An arginine juts from one strand of this target, a positive charge beside a stretch of small, mostly nonpolar side chains. The protein is a pyridoxamine 5'-phosphate oxidase putative domain-containing protein from Nevskiaceae, and its partner here was an 87-residue helical minibinder. Nothing below was measured: every structure and every effect on binding is a prediction.

Target sequence: MPDSSSVLIDADTARFLLSGLSIGVAARDAAGRPSIARACGLRLPPDRSSLRVLVVRDQALDLLADVEALGMAAAVFSEVSSHRTLQIKSTQTRVEPADGDDLAALDAQVERFAATLDAIGHAPEFTAALLGQRGQAIAAIVMRPEQVYSQTPGPGAGARLKG

Starting binder: MDLIELIRAFFRESFSEVDPLIDFFEQHGVSSEDVLEAVKKFLKQEIEIFLAAPNSKDSKKVEEELEKEKKEFLEELKRQMKEEEEQ

This is the structural model for those sequences.
């Protein structure tokens, strides 16, 4: 039986989430108008109780406003080599300014994503284009995971894995 | 990798983020028109980011190809959403 205090993101899932994935985030406003932004980093606390999804503030203004208003977000994490994809949803999401550990996580994300792309033959300037946002103001979208879905293309796409 | 392949890789990776998020929007009753507008805004921003990168070269040719890829993607998405509505 699921425990409401149990951690939805197990160690294997956290390792996957931190393996250099392509990350997108979505929310909507009260009128149902959607917003989307790319995330440039991810950090999990050691207990894996939340996700800190890092965005360039100026590239995510509508998304951040929508999260602040409704506390609702979905994040998608895709491995470029295999198309393995997870979606994580939350109705307990807030916005915080980035801290120093978040900024270190940006650097780690760039390094890991670049390694993933290099392994499948993509040029390093592709990573720089997508994630090279040093010097920009960063916000953390802090999600408490409530559901985890597989969105890997194929027969199991859309399956609820947890929550 | 040549420039065209790089551009196509860029759009494939941007698409990998968008497609599952469209499902999220549909689950919350967001209209197809509003979803298409949000995707259009996202892709426009992604093109602007790509063109601003320090390693971007031949920016006019790159911009023309990126706009072509964006147009083709949006037309295909619109077509898929219209087919789903007609079922």
């Amino acid at each position: 039986m699921p425990d409401s205090s149990s951690v939805l993101i197990d160690a294997d899932t956290a390792r996957f989430l931190l393996s250099g994935l392509s990350i997108g985030v979505a929310a909507r406003d009260a009128a149902g108008r959607p917003s989307i932004a790319r995330a440039c980093g991810l950090r999990l606390p050691p207990d894996r109780s939340s996700l800190r999804v890092l965005v360039v503030r100026d590239q995510a203004l509508d998304l951040l406003a929508d999260v602040e208003a409704l506390g609702m977000a979905a994040a998608v994490f895709s491995e470029v080599s295999s198309h393995r994809t997870l979606q994580i949803k939350s109705t307990q999401t807030r916005v915080e300014p980035a801290d120093g550990d978040d900024l270190a996580a940006l650097d780690a994300q760039v390094e890991r994503f670049a390694a993933t792309l290099d392994a499948i033959g993509h040029a390093p300037e592709f990573t720089a284009a997508l994630l090279g946002q040093r010097g920009q103001a960063i916000a953390a979208i802090v999600m408490r995971p409530e559901q985890v879905y597989s969105q890997t293309p194929g027969p199991g796409a859309g399956a609820r894995l947890k929550g | 990798m040549d420039l065209i392949e790089l551009i196509r890789a860029f759009f494939r990776e941007s698409f990998s983020e968008v497609d599952p998020l469209i499902d999220f929007f549909e689950q919350h009753g967001v209209s197809s028109e509003d979803v298409l507008e949000a995707v259009k805004k996202f892709l426009k921003q992604e093109i602007e980011i790509f063109l601003a990168a320090p390693n971007s070269k031949d920016s006019k040719k790159v911009e023309e190809e990126l706009e072509k890829e964006k147009k083709e993607f949006l037309e295909e998405l619109k077509r898929q959403m219209k087919e789903e509505e007609e079922q």

The binder's first helix lay along the target's strands, while its second ran past Pro34, Ile36 and that arginine, Arg38. At each step, a script made two mutations in the best design so far, so neither can take sole credit or blame.

## Step 1: F10Y and F42Q

Together, F10Y and F42Q were predicted to destabilize binding. The binder's Tyr10 still touched the target's Phe126 and Leu130. Its Phe42, however, had covered the target's Ile36, Ala37 and Arg38, and glutamine reached only Ile36. A flexible, polar side chain probably made a poor substitute for the ring.

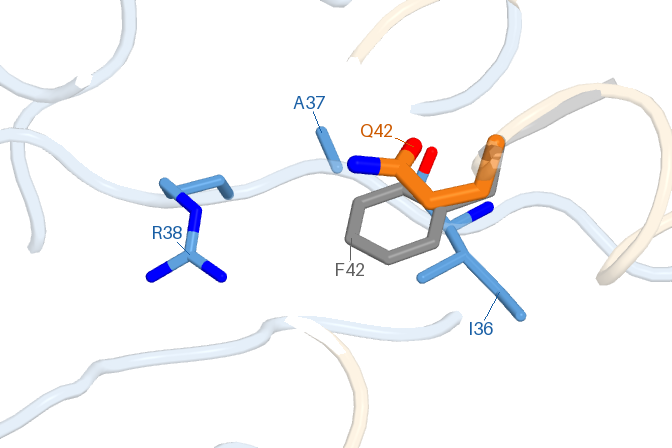
F42Q beside target Ile36, Ala37 and Arg38, with the old side chain gray, the new one orange and target residues blue. The close-ups each come from a single predicted structure, whose polar contacts are dashed; the text goes by what most predictions agree on, which may be fewer bonds.

## Step 2: D34M and Q45L

The computed call for D34M with Q45L was essentially no change. Methionine kept the contact with the target's Pro34 and added Arg33. Leucine stayed against the target's Gln59 but could not hydrogen-bond to its backbone as glutamine had. Either these changes mattered little or they offset each other.

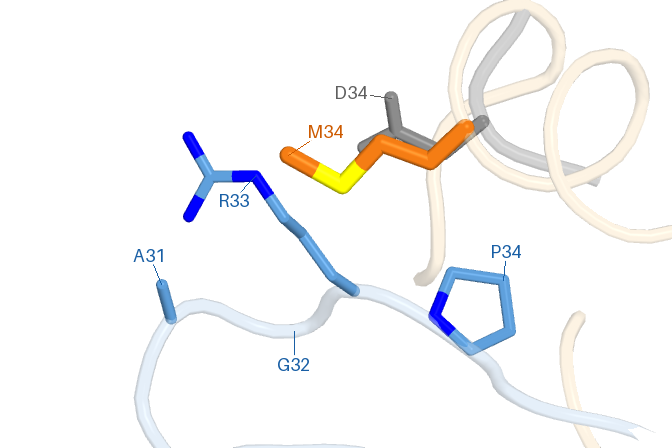
D34M near target Arg33 and Pro34.

## Step 3: Q27M and E46L

Q27M and E46L appeared unfavorable to modelled binding. The binder's Gln27 had hydrogen-bonded to the target's Lys89, which methionine only grazed. Leucine rested against the target's Arg38 without glutamate's salt bridge. Both positive residues thus lost a polar partner, a plausible cost.

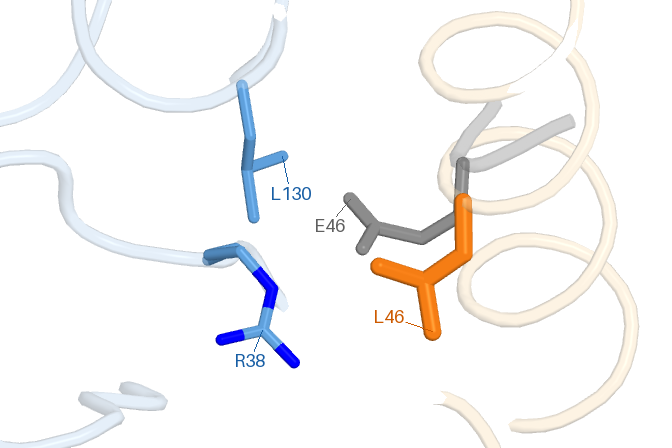
E46L with target Arg38 and Leu130.

## Step 4: L21V and E46D

Predicted binding deteriorated after L21V and E46D. The binder's Leu21 had covered a nonpolar patch formed by the target's Gly24, Val25, Ala26, Ala74 and Val76. The shorter valine touched only Ala26 and nearby Ile36. Since aspartate preserved the salt bridge to the target's Arg38, the underfilled patch seemed the likelier problem.

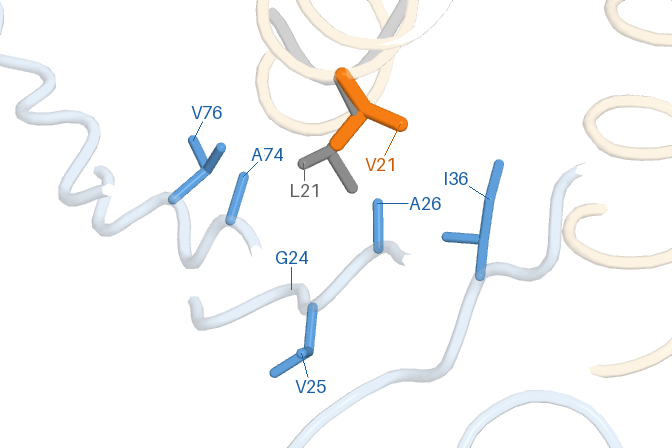
L21V over target Gly24, Val25, Ala26, Ile36, Ala74 and Val76.

## Step 5: P20W and K41H

Introducing P20W and K41H lowered the predicted affinity. Tryptophan spread over the target's Ala26, Val76, Gln87 and Gln151, but proline's backbone hydrogen bond to Gln87 disappeared. Histidine dropped lysine's salt bridge to the target's Asp62. The binder's Glu17 also lost its bridge to Arg38, and its Leu21 left Ala26, suggesting that the bulky ring disturbed its neighbors.

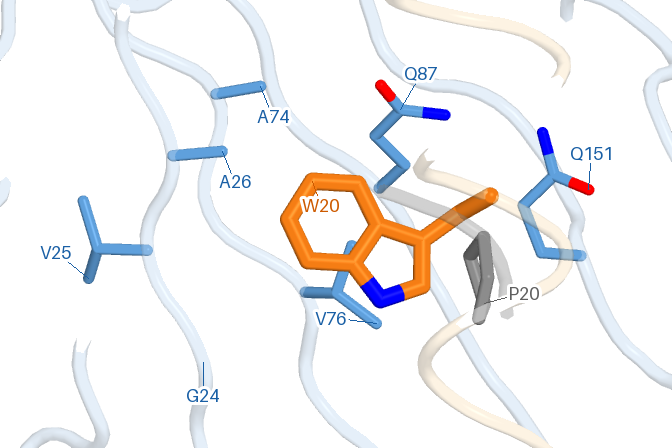
P20W among target Ala26, Val76, Gln87 and Gln151.

## Step 6: L21I and D34I

L21I and D34I made the binder a weaker partner in the prediction. The complex could not be placed reliably, so the new contacts were unknown. Isoleucine, like valine, branches close to the backbone and may have fitted the target's patch around Ala26 less well than leucine.

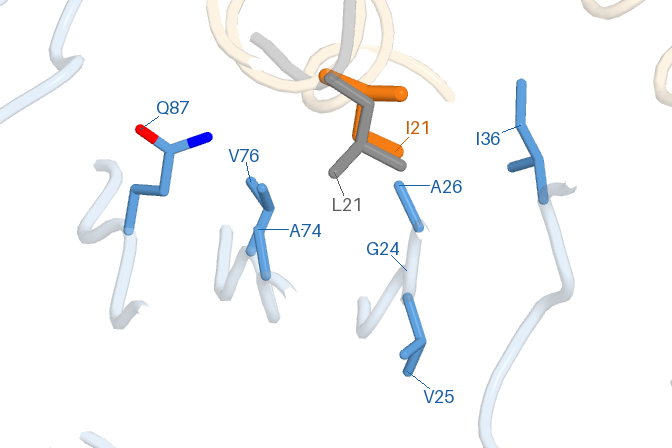
L21I near target Ala26, Ala74 and Val76.

## Step 7: F24K and E46W

F24K with E46W was computed to be strongly destabilizing for binding, and no dependable arrangement emerged. The binder's Phe24 had lain against the target's Ala26, Ala27, Ala73, Ala74 and Lys89. A lysine there might repel Lys89, while tryptophan at binder position 46 removed the charge that had paired with the target's Arg38.

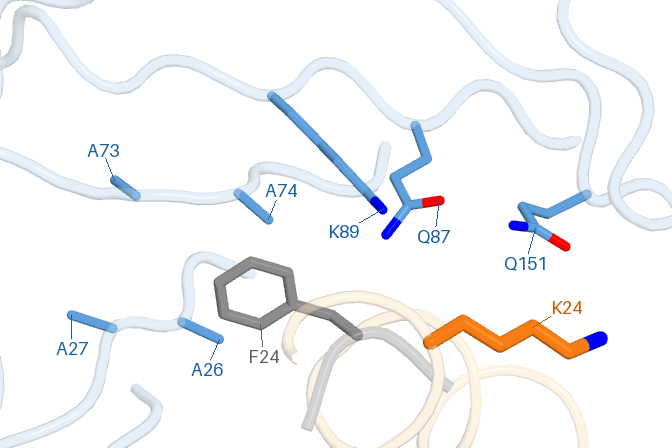
F24K near target Ala26, Ala74 and Lys89.

## Step 8: F42L and I49T

For F42L and I49T, the predicted result was a loss. Leucine held on to the target's Ile36 and Ala37 but missed Arg38. Threonine merely brushed the target's Gln59, where isoleucine had sat firmly. Both replacements were smaller, and the second helix probably fitted less snugly.

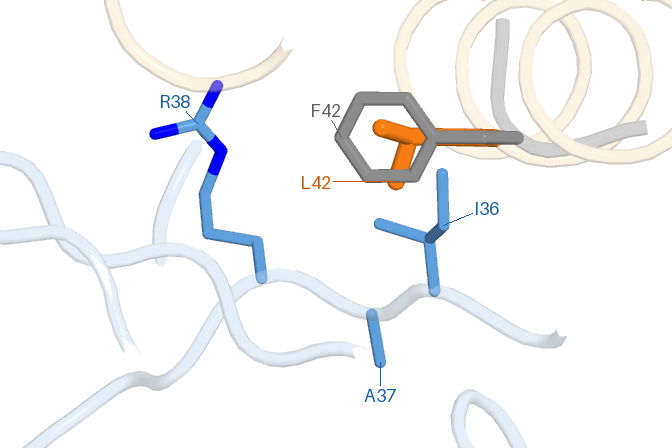
F42L beside target Ile36, Ala37 and Arg38.

## Step 9: L21G and F42W

L21G and F42W looked highly unfavorable to predicted binding, and the binder's position became uncertain. Glycine offered no side chain to cover the target's nonpolar patch, and it tends to weaken helices. Tryptophan may also have been too large for the spot by the target's Ile36 and Arg38.

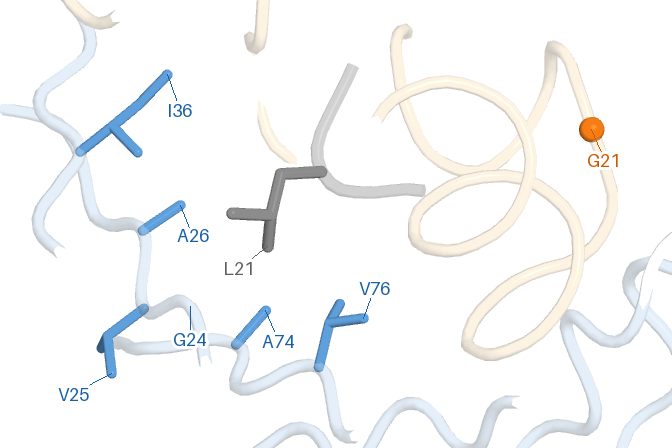
L21G, with the variant laid onto the earlier design's pose, near target Ala26, Ala74 and Val76.

## Step 10: F25E and A38D

Modelled binding fell sharply after F25E and A38D, leaving no trustworthy structure of the complex. The binder's Phe25 had nestled against the target's Ala26, Pro34 and Ile36, and the binder's Ala38 had also touched Pro34. Burying acids against this greasy surface would be expected to strip their water with little in return.

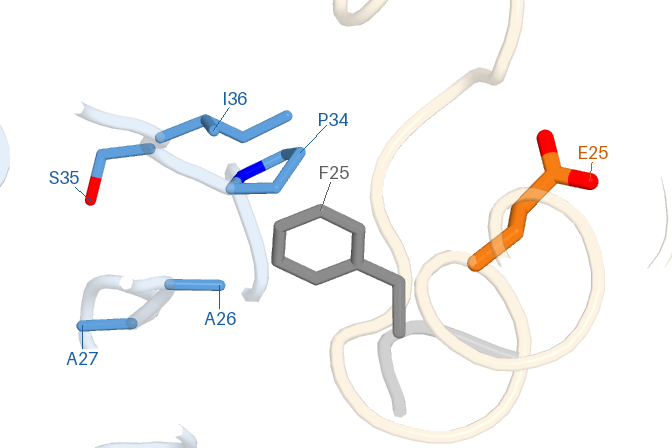
F25E, with the variant laid onto the earlier design's pose, near target Ala26, Pro34 and Ile36.

## Step 11: S16H and P20I

S16H and P20I greatly raised the predicted affinity, and both were carried forward. Serine had hardly reached the target, whereas histidine hydrogen-bonded to its Thr85 and leaned on Pro153. Isoleucine lay against the target's Val76, Gln87 and Gln151, and removing a proline may have steadied the helix.

Nearby, the binder's Glu13 gained a hydrogen bond to the target's Ser78. The gain came even though the binder's Glu17 lost its salt bridge to Arg38.

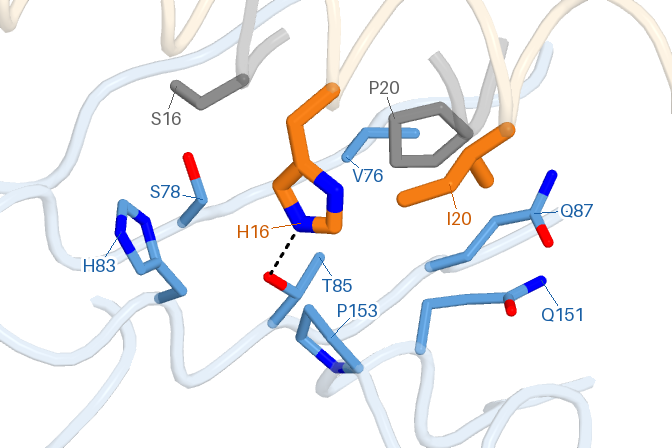
P20I and S16H with target Val76, Thr85, Gln87, Gln151 and Pro153.

## Step 12: L6F and F42M

L6F and F42M left the binder far weaker in the prediction than the new best design so far. Phe6 kept leucine's contacts with the target's Leu117 and Phe126 but lost His122, and the binder's Phe10 slipped off Val80 and Phe113. Met42 touched only the target's Ile36, again suggesting that the original ring was hard to replace.

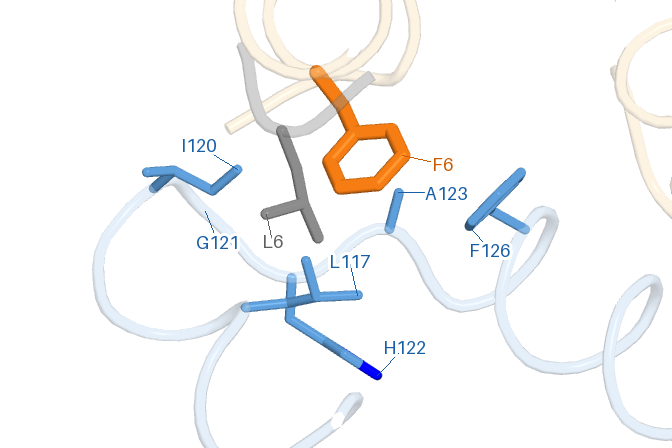
L6F near target Leu117, His122 and Phe126.

## Step 13: L6P and I20V

L6P with I20V was about neutral for computed binding, and the pair was not kept. Proline touched the target's His122 but gave up Leu117 and Phe126. Valine retained isoleucine's partners and made a backbone hydrogen bond to the target's Gln87. Salt bridges from the binder's Glu17 to Arg38 and its Asp23 to Lys89 may have compensated for the lost packing.

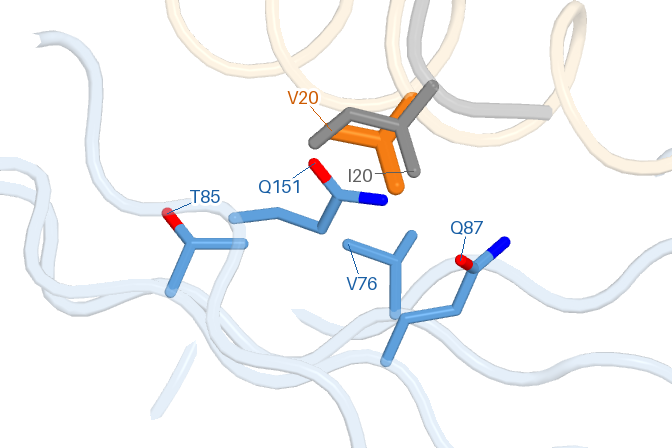
I20V with target Val76, Thr85, Gln87 and Gln151.

## Step 14: L21F and F24D

The predicted call for L21F and F24D was a gain, and this variant became the best design so far. In the preceding design, Leu21 had touched the target's Ala26, Ala74 and Val76. Phenylalanine added Gly24, Val25 and Ile36, plausibly because small target residues left room for a flat ring.

Aspartate traded the nonpolar contacts of the binder's Phe24 for a salt bridge to the target's Lys89, which lost its hydrogen bond with the binder's Gln27. This fitted the idea that lysine had brought an unsuitable charge in step 7.

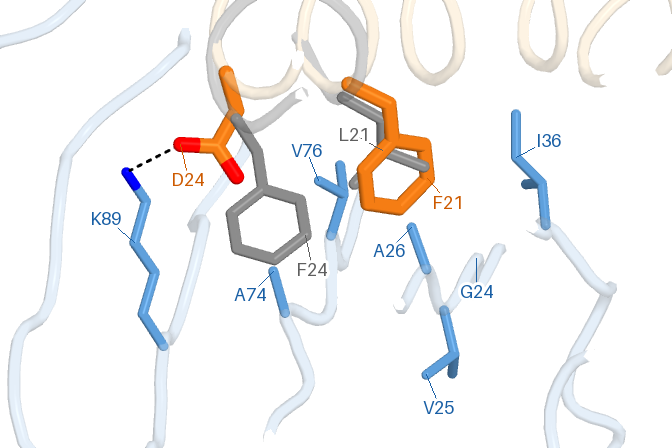
L21F and F24D with target Gly24, Val25, Ala26, Ile36, Ala74, Val76 and Lys89.

## Step 15: E13I and E17A

E13I and E17A seemed inconsequential for predicted binding and were set aside. The glutamates had hydrogen-bonded to the target's Ser22, Ser78 and His83. Without those bonds, isoleucine rested on the target's Val80 and His83, and alanine on Val76. Perhaps the bonds had only just repaid the cost of displacing water.

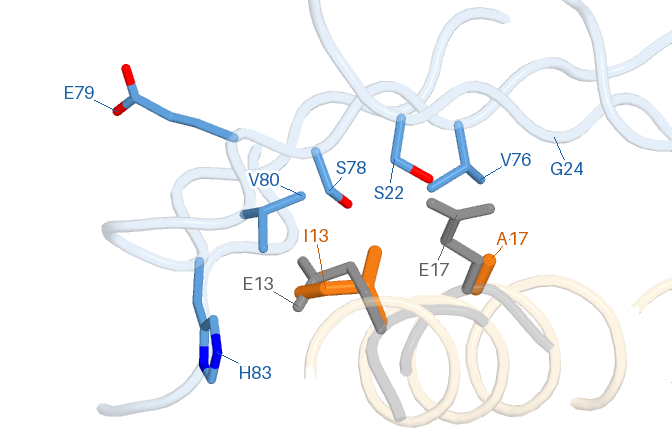
E13I and E17A near target Ser22, Val76, Ser78, Val80 and His83.

## Step 16: K41H and P54D

Computed binding remained comparable after K41H and P54D, so neither was retained. Histidine again gave up the salt bridge to the target's Asp62, and aspartate lost proline's contact with Glu125. That tolerance hinted that tryptophan had been the main trouble in step 5, although the surrounding design had since changed.

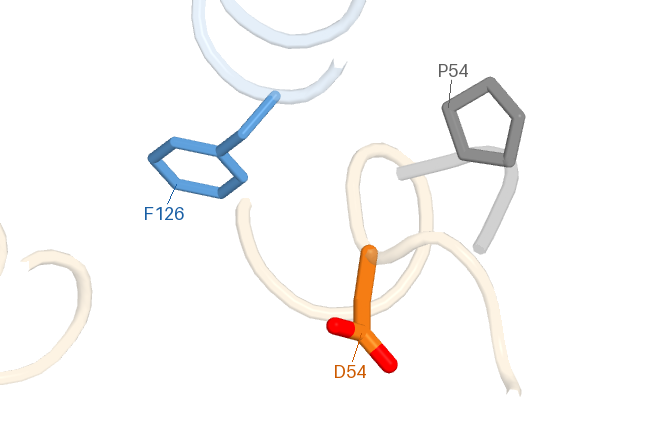
P54D near target Phe126, with the old binder laid onto the new pose.

## Step 17: E13I and F15I

Introducing E13I and F15I kept the predicted affinity about level, and the best design so far stood. Ile13 once more replaced hydrogen bonds with packing against the target's Val80 and His83. Binder position 15 made no lasting contact as either phenylalanine or isoleucine.

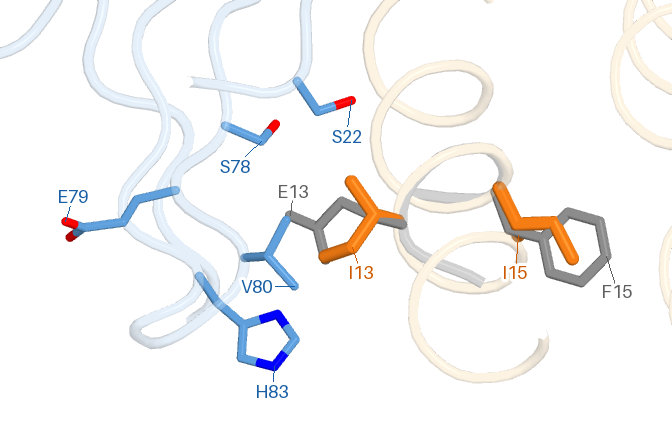
E13I and F15I near target Ser78, Val80 and His83.

## What this target wants

The best design overall came from step 14 and carried S16H, P20I, L21F and F24D. It was predicted to bind far better than the start, with a confidently modelled interface.

Final binder: MDLIELIRAFFRESFHEVDIFIDDFEQHGVSSEDVLEAVKKFLKQEIEIFLAAPNSKDSKKVEEELEKEKKEFLEELKRQMKEEEEQ

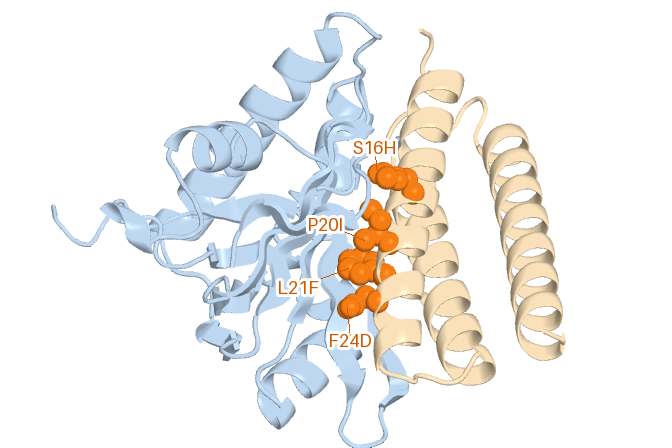
The final complex, with the target pale blue, the binder pale orange and side chains that differ from the start as orange spheres.

The predictions favored an aromatic core in the binder: Phe21 over the small strand residues around the target's Ala26, Phe25 against Pro34 and Ile36, and Phe42 across Ile36, Ala37 and Arg38. Beside it, they favored a medium, branched side chain at binder position 20, isoleucine or valine, facing the target's Val76. The binder's Phe10 and Phe50 supplied further nonpolar contact with the target's Phe126 and Leu130.

Around that core, the favored design matched polar partners: the binder's His16 with the target's Thr85, Asp24 with Lys89, and Glu46 with Arg38. The polar contacts of binder positions 13, 17, 41 and 45 appeared more negotiable.

With the caveat that mutations always came in pairs, the predictions argued against shrinking or isoleucine-style branching at binder position 21, replacing Phe42 or Glu46, putting tryptophan at 20, burying acids against the target's Pro34, and pointing a positive charge at its Lys89.